# A nanobody at the acidic helix and loops of a Toprim protein

A methionine sits just beyond an acidic helix on this target, a Toprim domain-containing protein from Bacillaceae. With a nearby tyrosine, leucine and proline, it offers a nonpolar patch among many carboxylates.

Target sequence: MEVESLPQVLIVEGKQDRKKIEKVLANKEEIICTYGTLSAFALDELIDEYMLFDRDVFIFTDTDDPGKKLRKLLNQELSHAENLFIDPKYRQVEDTPEYVLASILQSANFNVKIDYLKGSERDARN

Starting nanobody (VHH): QVQLVESGGGLVQAGGSLRLSCAASGIISSLIAMGWYRQAPGKERELVAGIILVSDVGYYADSVKGRFTISRDNAKNTVYLQMNSLKPEDTAVYYCAAKARGAPGFNYWGQGTQVTVSS

In silico complex, binder last:
């Protein structure tokens, strides 16, 4: 019997980012919202409480200045984390079209809903 | 100090169900995870399921995924393991375990409860 690793986890800035990603994902994934700037102490608490050193961590923050600062802080403490980026033209994850988010997430080996992988014209219905 | 008390073990026919409970008492605010391990005779103790207390995220050994569900009671620090579709291979002593903030791993253990699944 193989030893199971802890489930992977995504880190995003806000509730709307999480909501957008959850819409695209086929499987339920844990997504941590930081809700803004973290102090070093707050980050240490987050790492311990969520057991982040023992998990595959994916950092998916915005490309604006607050998002870049948060990403730098997270990478300093979580050197094993993988980084996911949106095209800067969208600025925020919540403003990124679902089919673009699906492509990014699929490239990182997340299971995404098939409806968001092709047929970009279907995004206009929502 | 944290004390863990298991209950709910017993004898059940293959295909049946059991629910294990683990009540935590003491300085429980220090706990960040709880879970269940099992040990069959002649085998090493193995993880069955765990739960991250801040988020209620459960995680499972591959051998029990889809059959077992870990959950907890928000009003008390009690963790449950719902075991469905039990197989003879699930026969073991089941131990509740907990991890305190800052500990390198699970550092609190219960005394164990026997689960026996007959053919």
């Amino acid at each position: 019997m193989e030893v199971e690793s802890l489930p992977q986890v995504l880190i995003v800035e806000g509730k709307q980012d999480r909501k957008k990603i959850e819409k695209v994902l086929a499987n339920k994934e844990e997504i941590i919202c930081t809700y803004g700037t973290l102090s070093a102490f707050a980050l240490d608490e987050l790492i311990d409480e969520y057991m982040l050193f023992d998990r595959d961590v994916f950092i998916f923050t915005d490309t604006d200045d607050p998002g870049k600062k948060l990403r730098k802080l997270l990478n300093q403490e979580l050197s094993h984390a993988e980084n996911l980026f949106i095209d800067p033209k969208y600025r925020q994850v919540e403003d990124t079209p679902e089919y673009v988010l699906a492509s990014i997430l699929q490239s990182a080996n997340f299971n995404v809903k098939i409806d968001y992988l092709k047929g970009s014209e279907r995004d206009a219905r929502n | 100090q944290v004390q863990l008390v298991e209950s709910g073990g017993g004898l059940v026919q293959a295909g049946g169900s059991l629910r294990l409970s683990c009540a935590a008492s003491g300085i429980i605010s220090s706990l960040i995870a709880m879970g269940w391990y099992r040990q069959a005779p002649g085998k090493e103790r193995e993880l069955v399921a765990g739960i991250i207390l801040v988020s209620d995220v459960g995680y499972y050994a591959d051998s029990v995924k889809g059959r077992f569900t870990i959950s907890r009671d928000n009003a008390k620090n009690t963790v449950y393991l719902q075991m469905n579709s039990l197989k003879p291979e699930d026969t073991a002593v089941y131990y509740c375990a907990a991890k305190a903030r800052g500990a390198p791993g699970f550092n609190y253990w219960g005394q164990g409860t026997q689960v026996t699944v007959s053919s």

None of these binders was made or tested; all structures and binding effects were computed. Each step altered the template, meaning the best design so far. Numbering runs sequentially along each chain, not by an antibody scheme, and residues are the binder's unless marked as the target's.

## CDR3 at the helix

Step 1, R101L, replaced a CDR3 arginine that lay against target E49 and formed a salt bridge with it. The predicted call was flat binding, so the template stayed. Leucine rested on target E45, and I52 gained contact with target Y50 and M51, perhaps offsetting the lost salt bridge and other lost contacts.

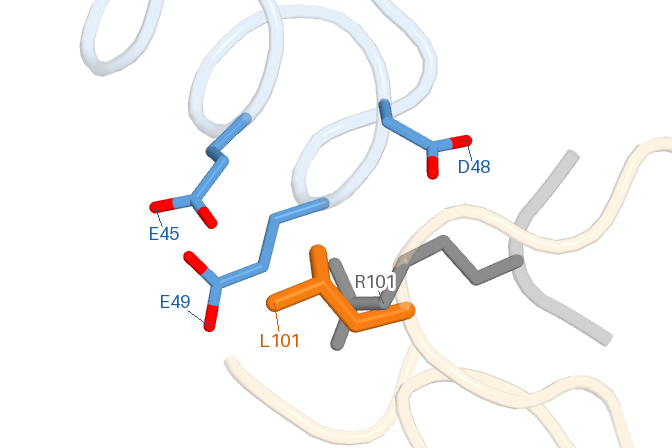
R101L near target E45, D48 and E49, with the old side chain gray, the new one orange and target residues blue. In every panel, a dashed line is a polar contact in that particular model; a bond that most other predictions lack is treated as absent in the text.

## CDR2 at the nonpolar patch

Step 2, Y59N, changed a CDR2 tyrosine that covered target L6 and P7. Given this substitution, the variant was expected to fall far short of the template in binding. It could not be placed reliably on the target. A small polar amide probably could not replace a ring on these nonpolar residues.

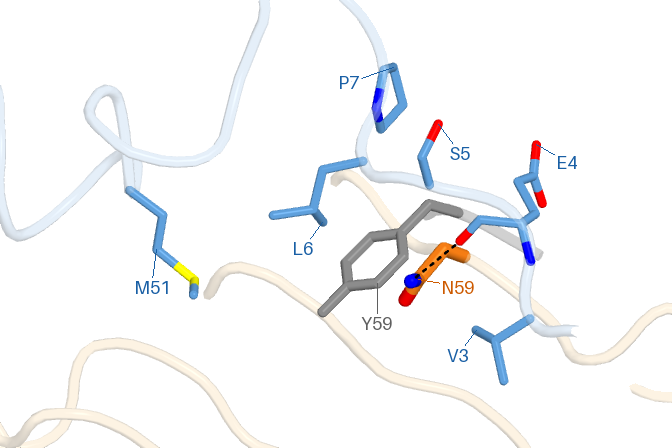
Y59N near target L6, P7 and M51.

Step 3, Y59F, removed only the hydroxyl from the ring over target L6 and P7. The variant was predicted to preserve affinity and was not adopted. Phenylalanine touched target V3 and L6, suggesting that the ring mattered more than its hydroxyl.

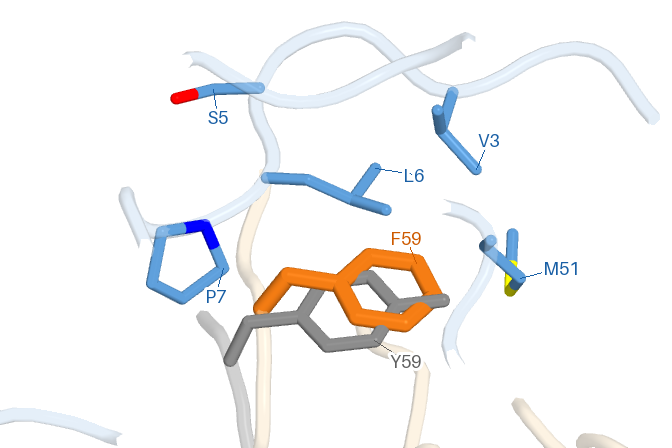
Y59F near target V3, L6 and P7.

Step 4, I52S, altered a CDR2 isoleucine that only grazed target E49, Y50, M51 and R55. Against the template, the variant was modelled as binding far more weakly. No dependable pose emerged. Despite its light contacts, isoleucine may have excluded water from the interface or supported the loop.

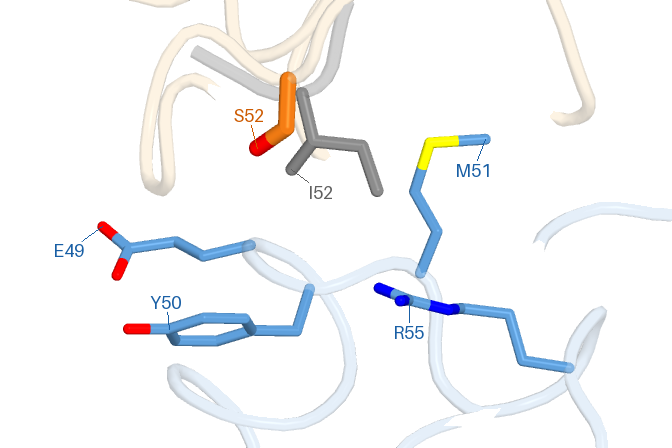
I52S laid onto the earlier pose, near target E49, Y50, M51 and R55.

Step 5, Y59W, enlarged the ring lying on target L6 and P7. In predicted binding, this made the variant superior, and it became the template. Tryptophan kept both contacts and reached target M51, while I52 settled against target R55 and V57 against target P7. The broader ring probably covered more of the patch.

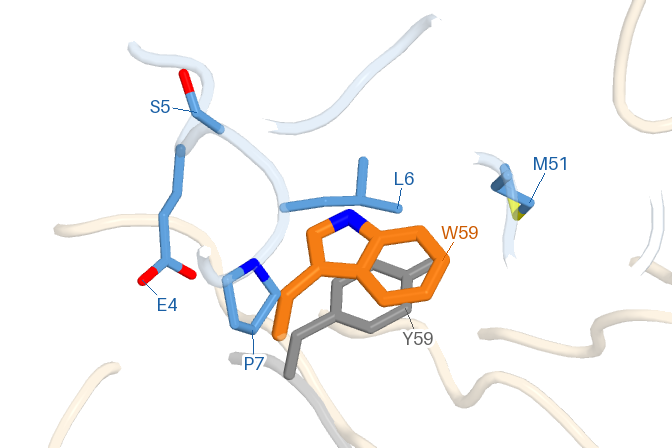
Y59W near target L6, P7 and M51.

## The acidic rim

Step 6, G102Y, added a side chain to a CDR3 glycine whose backbone hydrogen-bonded to target D48. The computed call was that binding went up, and Y102 joined W59 in the template. Tyrosine retained the bond and also leaned on target D48, plausibly burying more surface. Elsewhere, I52 gained target L6 and M51, and Y60 formed a backbone-to-backbone hydrogen bond with target E4.

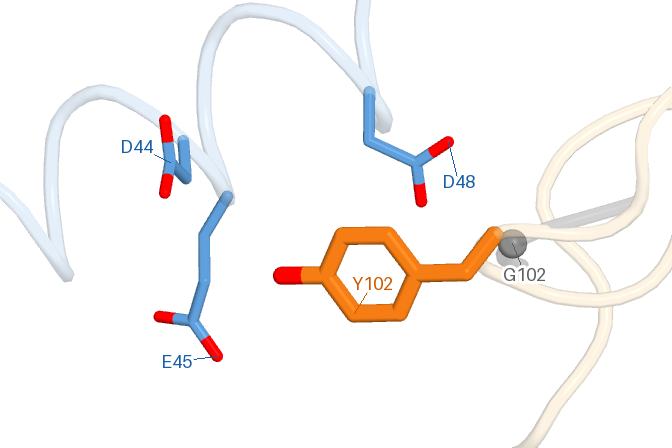
G102Y near target D44, E45 and D48.

Step 7, I32K, put a positive charge where a CDR1 isoleucine rested on target D48 and E49. The variant was expected to fall short of the template in binding. Lysine formed a salt bridge with target D48 and touched target M51, but the binder shifted and I52 left target L6 and Y50. The disturbed packing may have cost more than the charge pair returned.

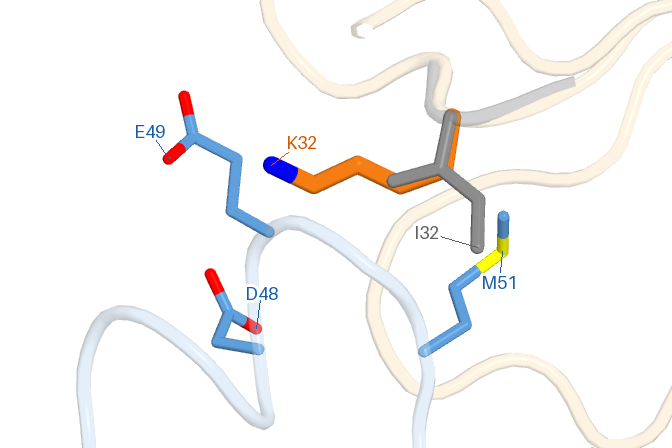
I32K near target D48, E49 and M51, with the old binder laid onto the new pose.

Step 8, S55G, removed a CDR2 side chain that hydrogen-bonded to target E30. The prediction classed it as affinity-lowering. Glycine made no lasting contact, and K99 lost its hold on target M51. The missing hydrogen bond was a likely cause, although glycine may also have loosened the loop.

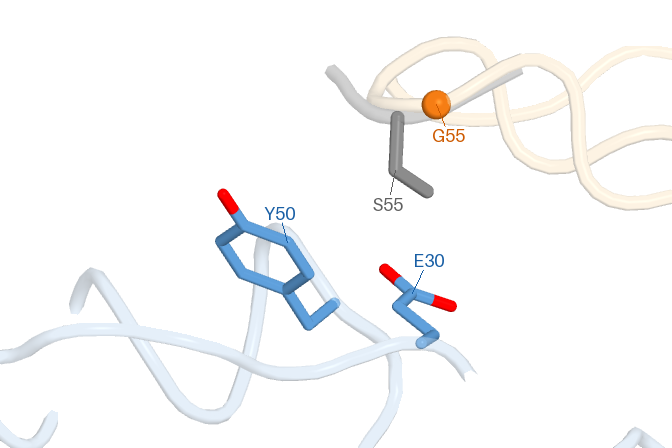
S55G near target E30 and Y50.

Step 9, I32R, placed a different cation at the position resting on target D48 and E49. Variant and template were predicted to bind about equally, so isoleucine stayed. Unlike lysine, arginine kept that packing, and it formed salt bridges with target E45 and D48. The cost of stripping water from charges, plus lost contacts with target L6 and E4, may have cancelled the gain.

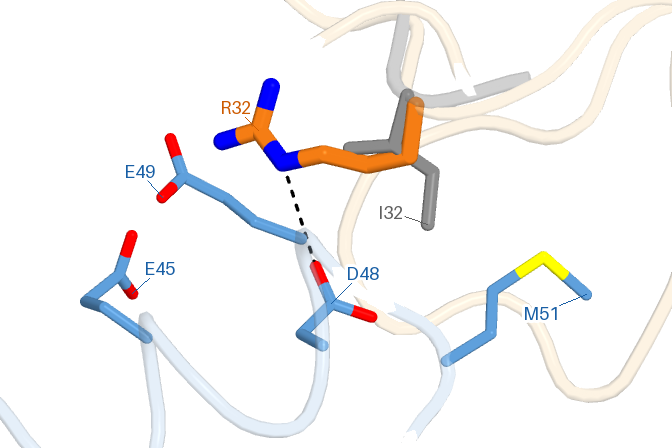
I32R near target E45, D48 and E49.

Step 10 combined I32S and Y102S, shrinking the isoleucine on target D48 and E49 and the tyrosine on target D48. For binding, the pair was computed to be inferior to the template. S32 kept only target E49, and S102 scarcely reached target D48. Reduced coverage of the helix was a plausible reason, but this step could not divide the blame.

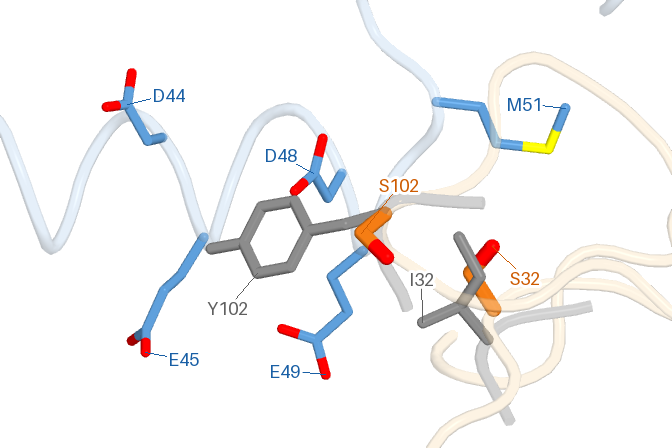
I32S and Y102S near target E45, D48 and E49.

## In and around the nonpolar patch

Step 11, I52N, changed an isoleucine that by then nestled among target L6, Y50, M51 and R55. The predicted call was that binding went sharply down. No trustworthy placement was found. Asparagine is close to isoleucine in size, so this result and the serine one together suggested a need for nonpolar character.

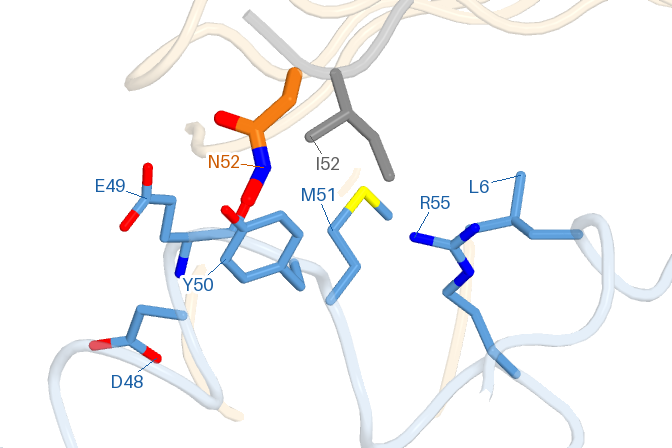
I52N near target L6, Y50, M51 and R55.

Step 12, A33I, enlarged a CDR1 alanine that brushed target M51. Given this substitution, binding was expected to trail the template's. Isoleucine did press on target M51, but I52 lost target L6 and K65 lost its salt bridge with target E4. The extra bulk may have disturbed the fit elsewhere.

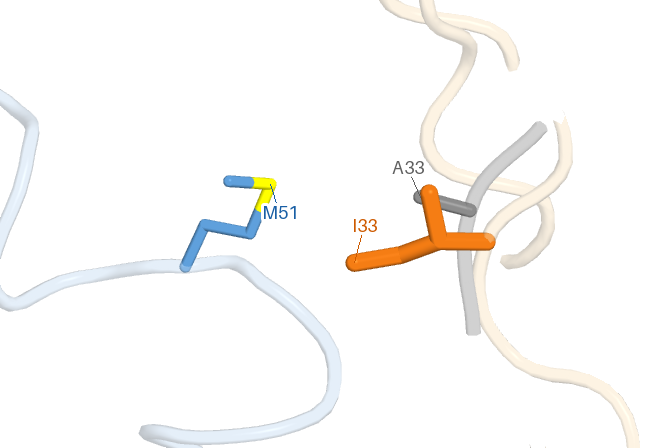
A33I near target M51.

Step 13, G58R, gave a long, charged side chain to a CDR2 glycine that lightly touched target P7. The variant was predicted to be strongly affinity-lowering. Arginine likewise only skimmed target P7, while I52 lost target L6 and Y50. The contacts did not fully explain so large a drop; the loop may have needed glycine's backbone freedom.

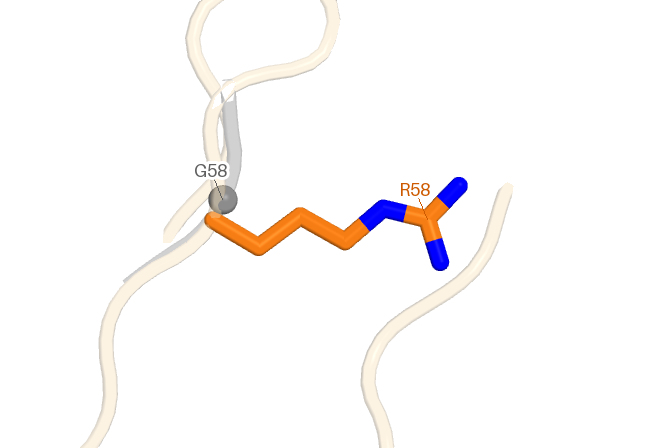
G58R, with no target residue close enough to draw.

Step 14 paired V57T, at a CDR2 valine lying on target P7 and E30, with A103S, at a CDR3 alanine without persistent target contact. Compared with the template, the variant was modelled as binding more tightly, and both substitutions were carried forward. Threonine, shaped like valine but bearing a hydroxyl, kept target P7 and hydrogen-bonded to target E30. S103 found no regular partner, and framework D62 came near the like-charged target E4. The new bond was a plausible contributor, but neither substitution was tried alone.

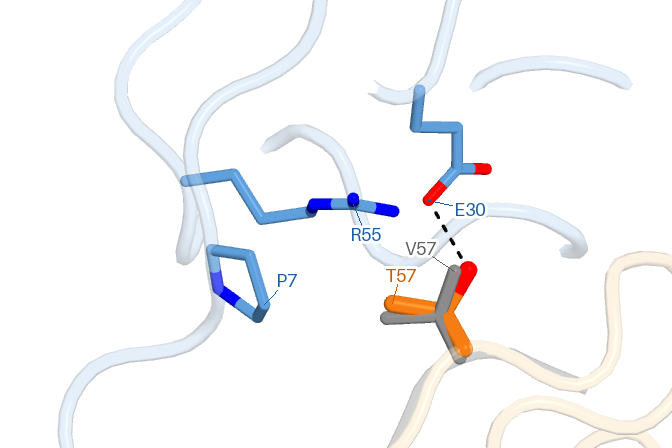
V57T near target P7, E30 and R55.

## The target's helix and E30 loop

Step 15 applied I32K to the new template, where isoleucine still lay on target D48 and E49. In predicted binding, the variant was far inferior. Lysine bridged to both carboxylates and touched target M51, yet the binder moved again: I52 lost target L6 and Y50, and S55 also lost target Y50. As in step 7, salt bridges apparently could not repay displaced CDR2 packing.

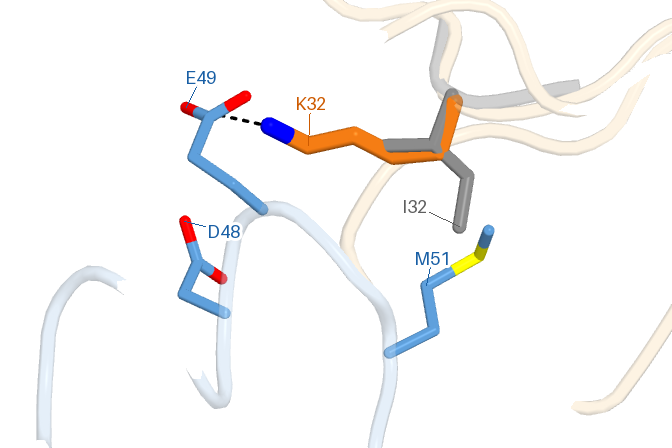
I32K near target D48, E49 and M51, with the old binder laid onto the new pose.

Step 16, Y102G, restored glycine where tyrosine leaned on target D48 and bonded to it through the backbone. The computed call was that binding went down. The hydrogen bond survived and only the packing disappeared, supporting the inference from step 6 that the side chain itself contributed.

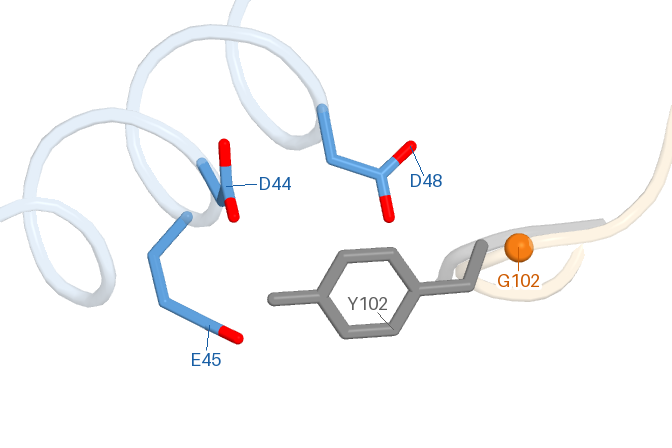
Y102G near target D44, E45 and D48.

Step 17 repeated S55G, at a serine that hydrogen-bonded to target E30 and by then also rested on target Y50. The variant was expected to bind less well than the template. Glycine held neither contact, suggesting that serine remained useful even with T57 bonding to the same glutamate.

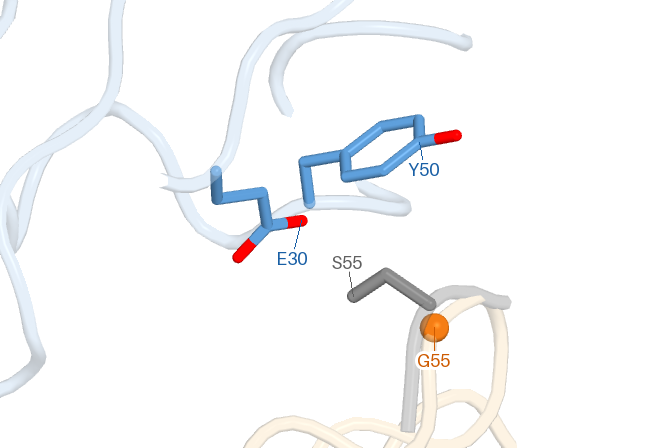
S55G near target E30 and Y50.

## The whole interface

The best design came from step 14 and carried V57T, Y59W, G102Y and A103S. It was predicted to bind far better than the starting nanobody, with moderate confidence in the modelled interface.

Final sequence: QVQLVESGGGLVQAGGSLRLSCAASGIISSLIAMGWYRQAPGKERELVAGIILVSDTGWYADSVKGRFTISRDNAKNTVYLQMNSLKPEDTAVYYCAAKARYSPGFNYWGQGTQVTVSS

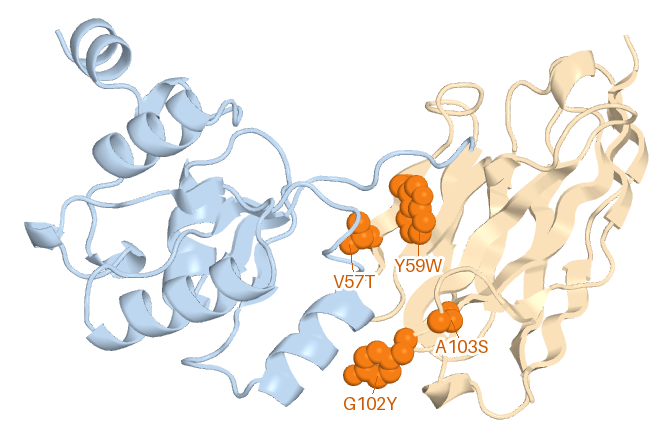
The final complex, with the target pale blue, the binder pale orange and side chains that differ from the start as orange spheres.

The predictions favored a nonpolar CDR2 core on target L6, P7, Y50 and M51: isoleucine at 52 and an aromatic ring at 59, with tryptophan the best tried. Beside this core, they favored small hydroxyl-bearing residues facing target E30, clearly S55 and possibly T57. On the acidic helix, they favored side chains that covered target D48 and E49: tyrosine at 102, and isoleucine or arginine at 32. Position 101 accepted either arginine or leucine.

The choices to avoid, by these predictions, were small polar residues at 52 or 59, glycine at 55 or 102, serine at both 32 and 102, bulky replacements for A33 or G58, and lysine at 32. Although the site was acidic, no added positive charge improved predicted binding, whereas broader packing at 59 and 102 did.